Designing a minibinder against a DNA-binding protein

The binder covers one face of a target helix, together with the loop before it and a nearby strand. The target is a DNA-binding protein, possibly just one domain of it.

Target sequence: MPVNRKELARRSAHIGNYDIGGVEELLKIVENVIVNALENGENVKFGKVCKWDIEEVSEKRAYDGLNKKYFTRPAKRIPKYKPLKRITDIELPVQKEEE

Starting binder, 86 residues: SNNNASFARLQREIGKLALDFMGQDMSVEEAKRRLRRLMREYMEKVEEGKLSDNQVRRILRLLRIIMRMIERKEEEEREEEEEESQ

In silico complex, binder last:
Amino acid sequence: MPVNRKELARRSAHIGNYDIGGVEELLKIVENVIVNALENGENVKFGKVCKWDIEEVSEKRAYDGLNKKYFTRPAKRIPKYKPLKRITDIELPVQKEEE
Amino acid sequence: SNNNASFARLQREIGKLALDFMGQDMSVEEAKRRLRRLMREYMEKVEEGKLSDNQVRRILRLLRIIMRMIERKEEEEREEEEEESQ
Repeated sequence: MPVNRKELARRSAHIGNYDIGGVEELLKIVENVIVNALENGENVKFGKVCKWDIEEVSEKRAYDGLNKKYFTRPAKRIPKYKPLKRITDIELPVQKEEE
Repeated sequence: SNNNASFARLQREIGKLALDFMGQDMSVEEAKRRLRRLMREYMEKVEEGKLSDNQVRRILRLLRIIMRMIERKEEEEREEEEEESQ
């Protein structure tokens, strides 16, 4: 079962001796701050764990084979998730199956 | 309502401070300055009656957690300096 926000809050509160309910609320607020920043076109970086960069996806010509015509998909901007060194350096042994 | 707008703004500013500080993109001194600014804004909203009793309690709890995070980091930096001098 993946570690969810409640479990993250419990572990963080235990390590730092904080109020568990307060930490859970703070984590939820930070999640919303991240999303709102990205919606406003801002890049977001979370230490050396991960980041999101707002990147333009170019317009692209596509062929509609039914009408035998090209059309253009408009350019747009989307957030791109990128793990950073603290995550990319993780290597875990492969678990063996059925032996 | 205006209470909800003030509450949401304070939550957003607290969350941004937390994100920047927990991500280690902000120094202890800058975090202290940001926290003092937030405390002042919070107290102004309380005095102006722009937060409900429940909202007052919830913001204070969050500010206390941020303050303790900053204090822990400050102590860790002091201990590291002492160890380097030995």

All structures and mutation effects here are inferred by computation, not measured. Mutations are always in the binder, and each variant is built on and compared with the incumbent, the best design so far.

1. Arg61 forms salt bridges with target Asp19 and Glu25, Ile65 rests on target Gly22 and Val23, and Arg72 grazes the target's loop. Does R61G/I65L/R72A improve, impair or maintain binding? Prediction: it likely impairs it. Leu65 reaches target Tyr18, Val23 and Leu26, but Gly61 makes no lasting contact. The lost salt bridges probably matter, and glycine may also loosen the helix.

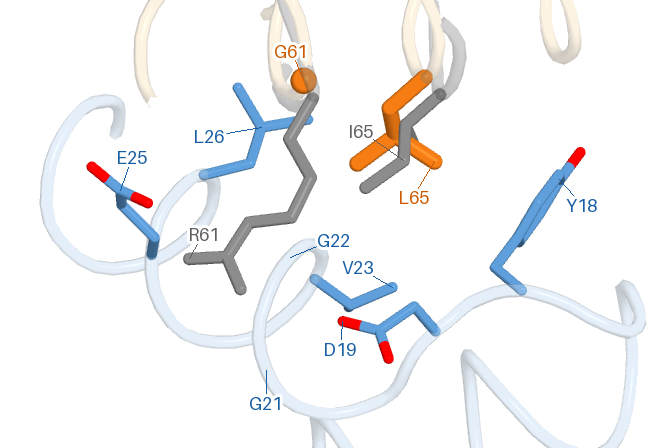
I65L and R61G near target Tyr18, Asp19, Glu25 and Leu26, with old side chains gray, new ones orange and target residues blue. In every panel, a dashed line is a polar contact in that particular model; the discussion ignores those that don't recur across predictions.

2. Ile65 lies against target Gly22 and Val23, Ile66 meets target Leu26, and Arg68 touches target Tyr18 and hydrogen-bonds to the Asn17 backbone. What does I65L/I66M/R68K do to affinity? Prediction: it rises, making this the incumbent. Leu65 adds target Tyr18 and Leu26 to its partners, while Met66 and Lys68 preserve the old packing. Lys68 lacks the hydrogen bond, but Arg72 gains one. Leucine's broader nonpolar contact plausibly contributes.

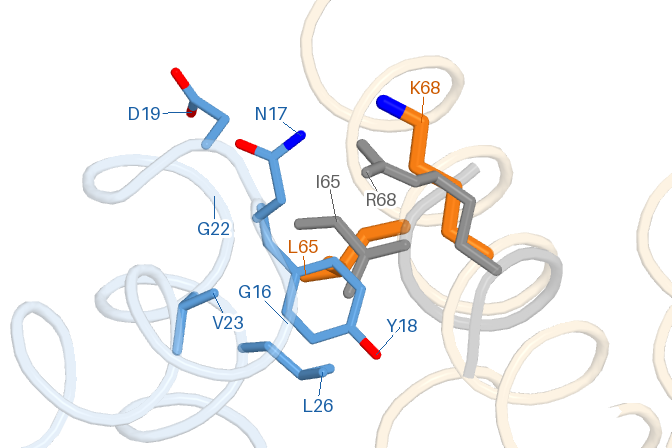
I65L and R68K near target Asn17, Tyr18, Val23 and Leu26.

3. Met66 contacts target Leu26, and Arg72 hydrogen-bonds to the backbone of target Ile15. M66A/R72T: keep or toss? Prediction: toss; binding worsens greatly. Ala66 loses contact and Thr72 only brushes target Tyr18. Both seem too short to reach the old partners.

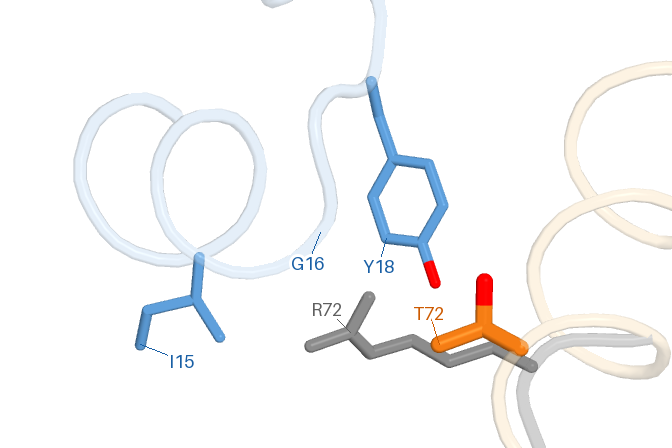
R72T near target Ile15, Gly16 and Tyr18.

4. Leu62 nestles against target Glu25, Leu26 and Ile29, while Arg72 holds the target's loop. Should L62N/R72S go into affinity maturation? Prediction: no; it seems to undermine binding severely. Both new residues merely skim the target. Polar asparagine probably covers this greasy patch poorly, and serine gives up arginine's hydrogen bond.

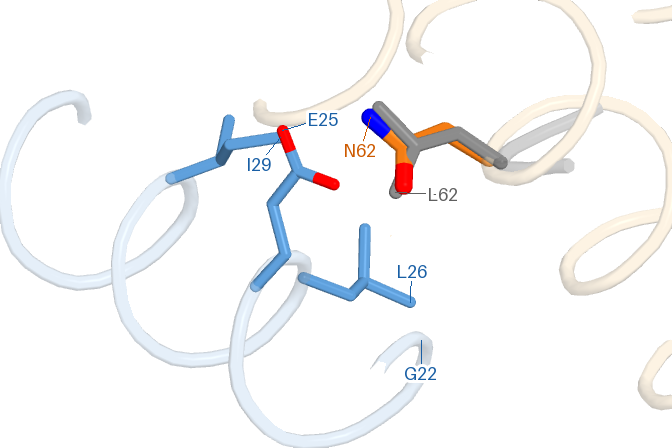
L62N near target Glu25, Leu26 and Ile29.

5. Lys16 grazes target Val33, and Gly23 lightly touches target Phe46 and Gly47. Will K16Y/G23Y strengthen, weaken or maintain binding? Prediction: it likely weakens it. Tyr16 meets target Val33 and hydrogen-bonds to Asn36, and Tyr23 leans on target Phe46. These added contacts do not explain the decline.

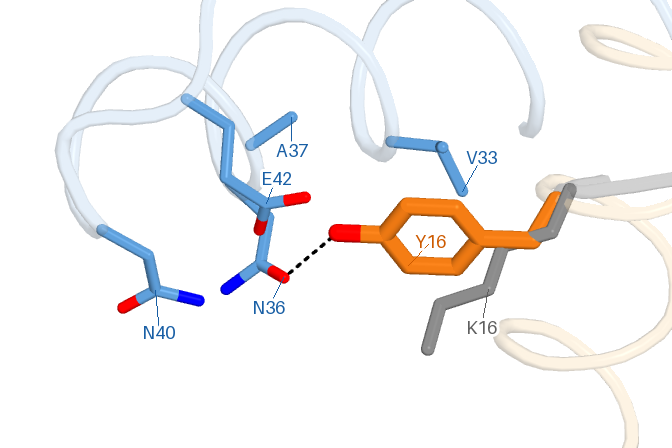
K16Y near target Val33 and Asn36.

6. Leu19 contacts target Val30, Ile34 and Phe46, while Leu65 and Met69 share target Tyr18 and Leu26. How does L19P/L65Y/M69F affect affinity? Prediction: it falls sharply, and no reliable bound arrangement emerges. Proline may disrupt the first helix, and the two rings may crowd each other.

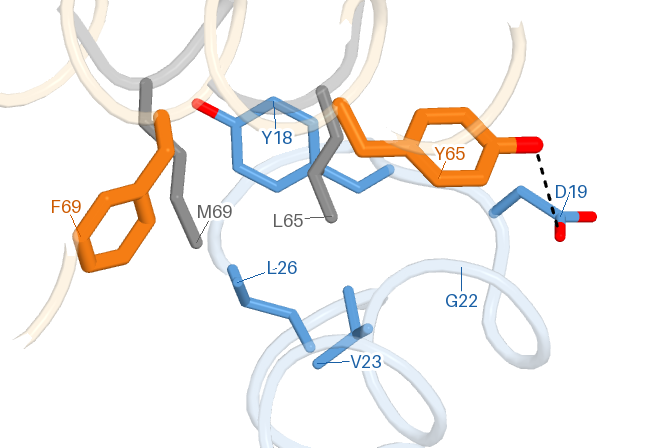
L65Y and M69F near target Tyr18, Val23 and Leu26.

7. Gln11 touches target Ile29, Gly15 skims target Ile29, Val30 and Val33, Ala18 meets target Leu26, and Arg72 bonds to the target's loop. Keep or toss Q11V/G15A/A18E/R72M? Prediction: toss; binding is much worse, and the binder's placement becomes uncertain. Glu18 could bury a charge against leucine, and Ala15 may lack room.

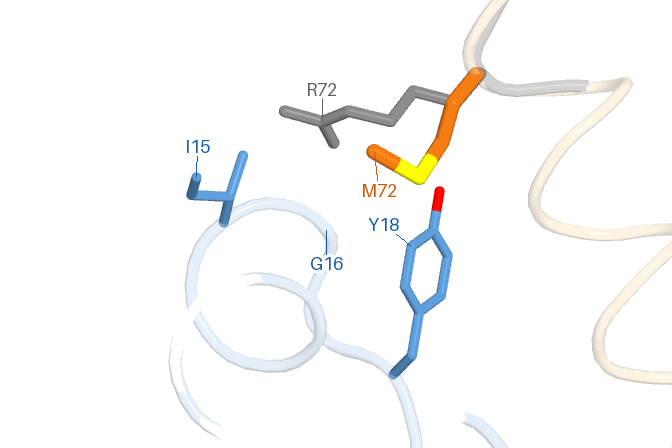
R72M, laid onto the earlier design's pose, near target Ile15, Gly16 and Tyr18.

8. Arg12 brushes target Val33, and Gly23 sits lightly against the target's Phe46 and Gly47. Does R12Q/G23N belong in the next round? Prediction: yes; it seems to boost binding and becomes the incumbent. Asn23 hydrogen-bonds to the backbone of target Lys45 and Gly47, while Gln12 makes only glancing contact. An amide suits exposed backbone, which may offset Arg72 losing its hydrogen bond and Leu19 losing target Ile34.

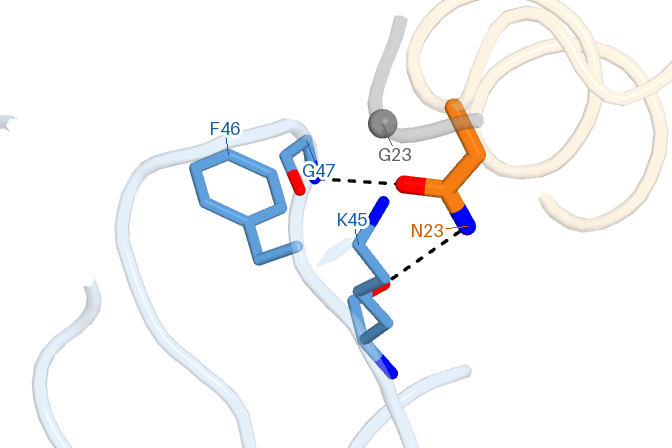
G23N near target Lys45, Phe46 and Gly47.

9. Ile14 grazes target Leu26, Leu19 rests on target Phe46, and Leu62 covers target Leu26 and Ile29. Estimate how I14Y/L19K/L62R changes binding. Prediction: it likely impairs it badly, leaving no trustworthy complex. Pressing two charges onto hydrophobic surface is a plausible cause.

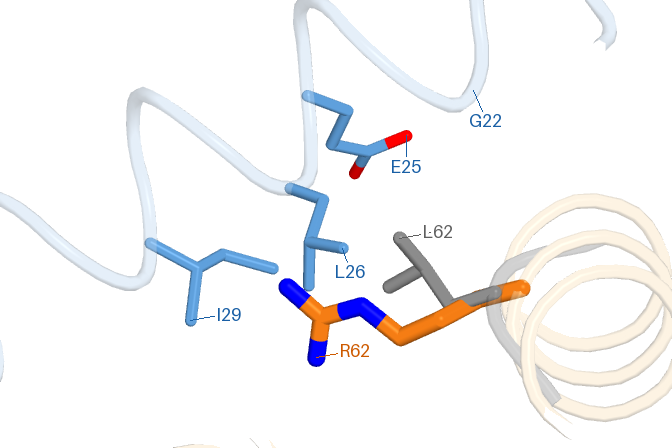
L62R, laid onto the earlier design's pose, near target Glu25, Leu26 and Ile29.

10. Gln11 contacts target Ile29, and Met22 touches target Val30 and Phe46. Glu29 and Glu41, on the binder's second helix, have no steady target partners. What happens to affinity with Q11A/M22I/E29R/E41I? Prediction: it increases, giving a new incumbent. Ala11 retains target Ile29, Ile22 retains only target Phe46, and the other two still make no lasting contact. The contacts leave this gain unexplained.

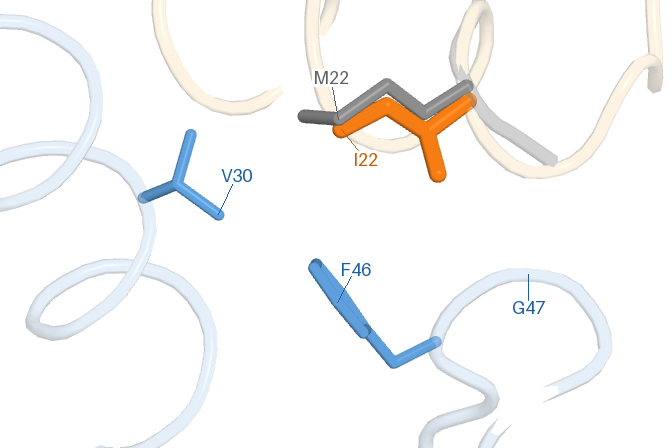
M22I near target Val30 and Phe46.

11. Gly15 lies close to the target's helix, Ile22 meets target Phe46, Arg58 pairs with target Glu25, and Arg72 skims the target's loop. G15V/I22V/R58M/R72Q: retain or discard? Prediction: discard; binding deteriorates greatly, with no dependable docking. Valine may not fit where glycine does, and methionine cannot form arginine's salt bridge.

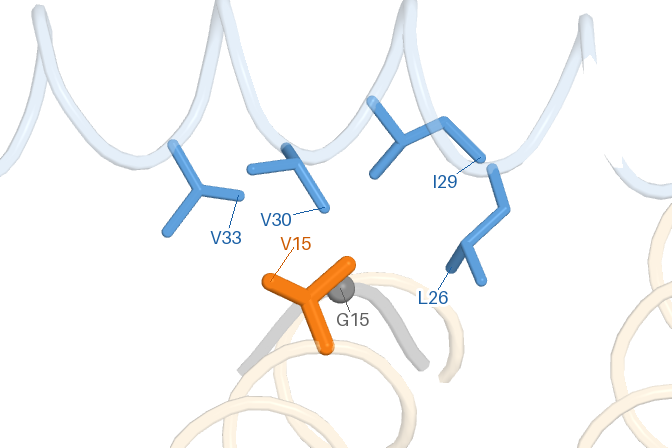
G15V near target Ile29, Val30 and Val33.

12. Arg58 and Arg61 both form salt bridges with target Glu25, and Arg61 also reaches target Asp19. Should R58N/R61S advance to maturation? Prediction: no; it seems to weaken binding. Neither replacement stays in contact. Short, neutral side chains probably leave this acidic patch without partners.

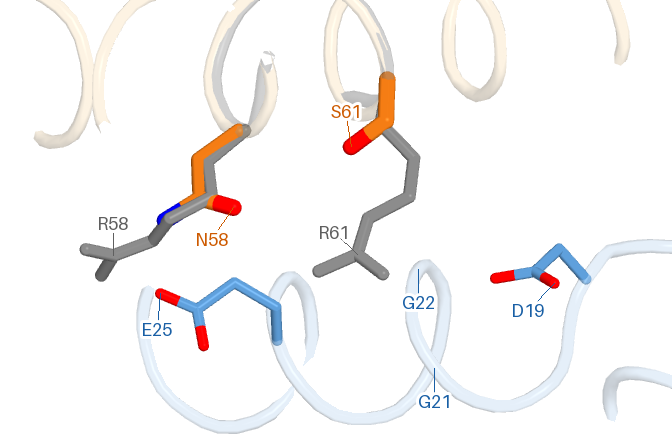
R61S and R58N near target Asp19 and Glu25.

13. Ala11 touches target Ile29, Arg61 bridges target Asp19 and Glu25, Leu65 spans target Tyr18, Gly22, Val23 and Leu26, and Arg72 grazes the target's loop. Does A11E/R61K/L65F/R72E help, harm or preserve binding? Prediction: it likely harms it greatly. Glu11 sits near the like-charged target Glu25, Lys61 keeps only target Asp19, and Phe65 loses target Val23 and Leu26. These changes apparently outweigh a new hydrogen bond from Glu72 to target Tyr18.

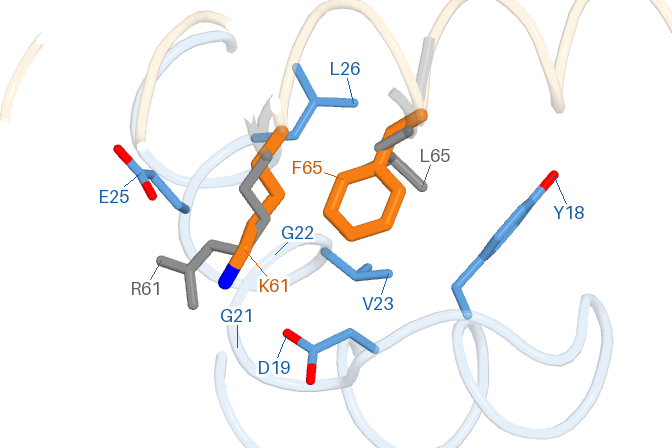
L65F and R61K near target Tyr18, Asp19, Glu25 and Leu26.

14. Asn23 bonds to the target's backbone, Leu65 fills the space between target Tyr18 and Leu26, and Arg72 brushes the target's loop. What does N23Q/L65E/R72G do to affinity? Prediction: it drops steeply, and the binding position is unresolved. Glu65 would put a charge on nonpolar surface, and glutamine may overshoot asparagine's partners.

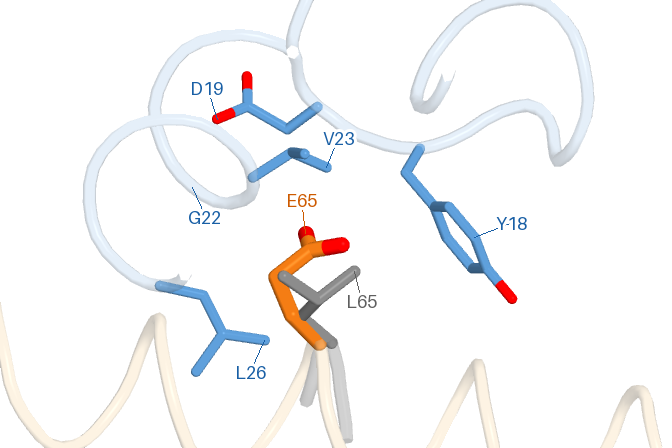
L65E near target Tyr18, Val23 and Leu26.

15. Gly15 grazes target Ile29, Val30 and Val33, and Leu62 lies on target Glu25, Leu26 and Ile29. Is G15V/L62R one to keep or toss? Prediction: toss; binding is far worse, with no convincing complex. Valine may wedge the helices apart, and arginine probably suits this mostly nonpolar spot poorly despite the nearby acid.

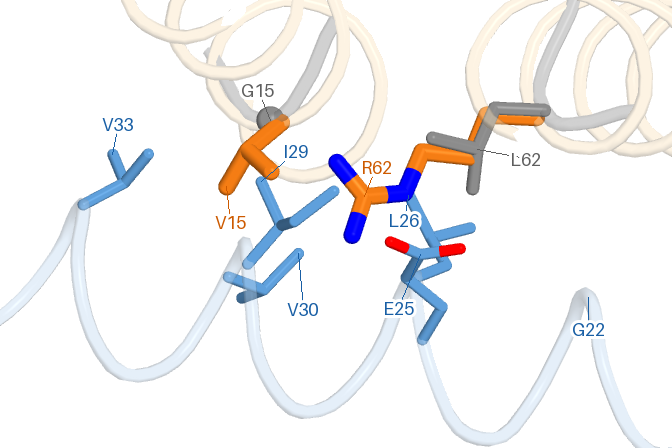
L62R and G15V, laid onto the earlier design's pose, near target Leu26, Ile29 and Val33.

16. Gly15 skims the target's helix, Leu19 contacts target Phe46, and Leu62 meets target Leu26 and Ile29. Should G15A/L19I/L62F go forward? Prediction: no; it seems to undermine binding severely, and the binder finds no clear seat. All three replacements are nonpolar, suggesting that size and shape matter here too.

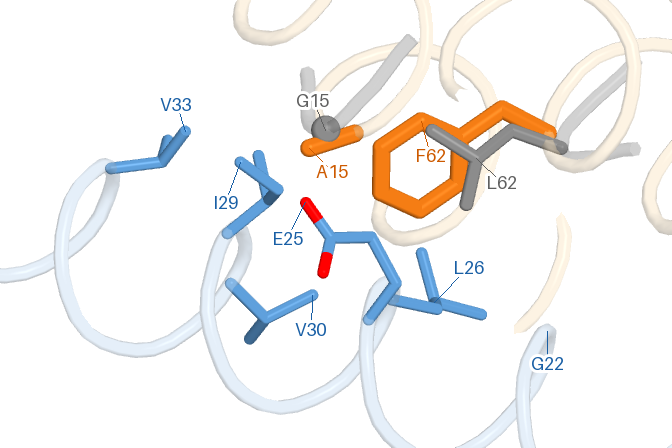
L62F and G15A near target Leu26, Ile29 and Val30.

The best design is variant 10, carrying Q11A/R12Q/M22I/G23N/E29R/E41I/I65L/I66M/R68K. It is predicted to bind far better than the start, through a confidently modelled interface.

Final binder: SNNNASFARLAQEIGKLALDFINQDMSVREAKRRLRRLMRIYMEKVEEGKLSDNQVRRILRLLRLMMKMIERKEEEEREEEEEESQ

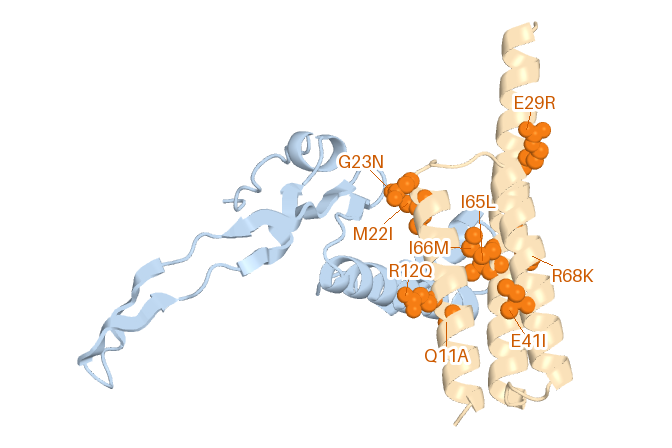
The final complex, with the target pale blue, the binder pale orange and side chains that differ from the start as orange spheres.

Because mutations always come in groups, the roles of single positions remain inferences. The predictions favor a closely fitted nonpolar core from the binder's first and third helices: Leu62 and Leu65 around target Leu26, Ala18 beside them, Ala11 on target Ile29, and Leu19 and Ile22 on target Phe46. Binder Lys68 and Met69 cover target Tyr18.

At the edges, they favor arginines at binder positions 58 and 61 for the target's acidic Asp19 and Glu25, and asparagine at binder position 23 for the backbone of target Lys45 and Gly47. In the final model, binder Gln12 also hydrogen-bonds to target Asn36.

The predictions argue against charges in the core, aromatic rings at binder positions 62 and 65, alanine at 66, an acid near target Glu25, and enlarging binder Gly15. Every variant replacing binder Arg72 also fares worse, so keeping it is prudent, although its final contact is slight.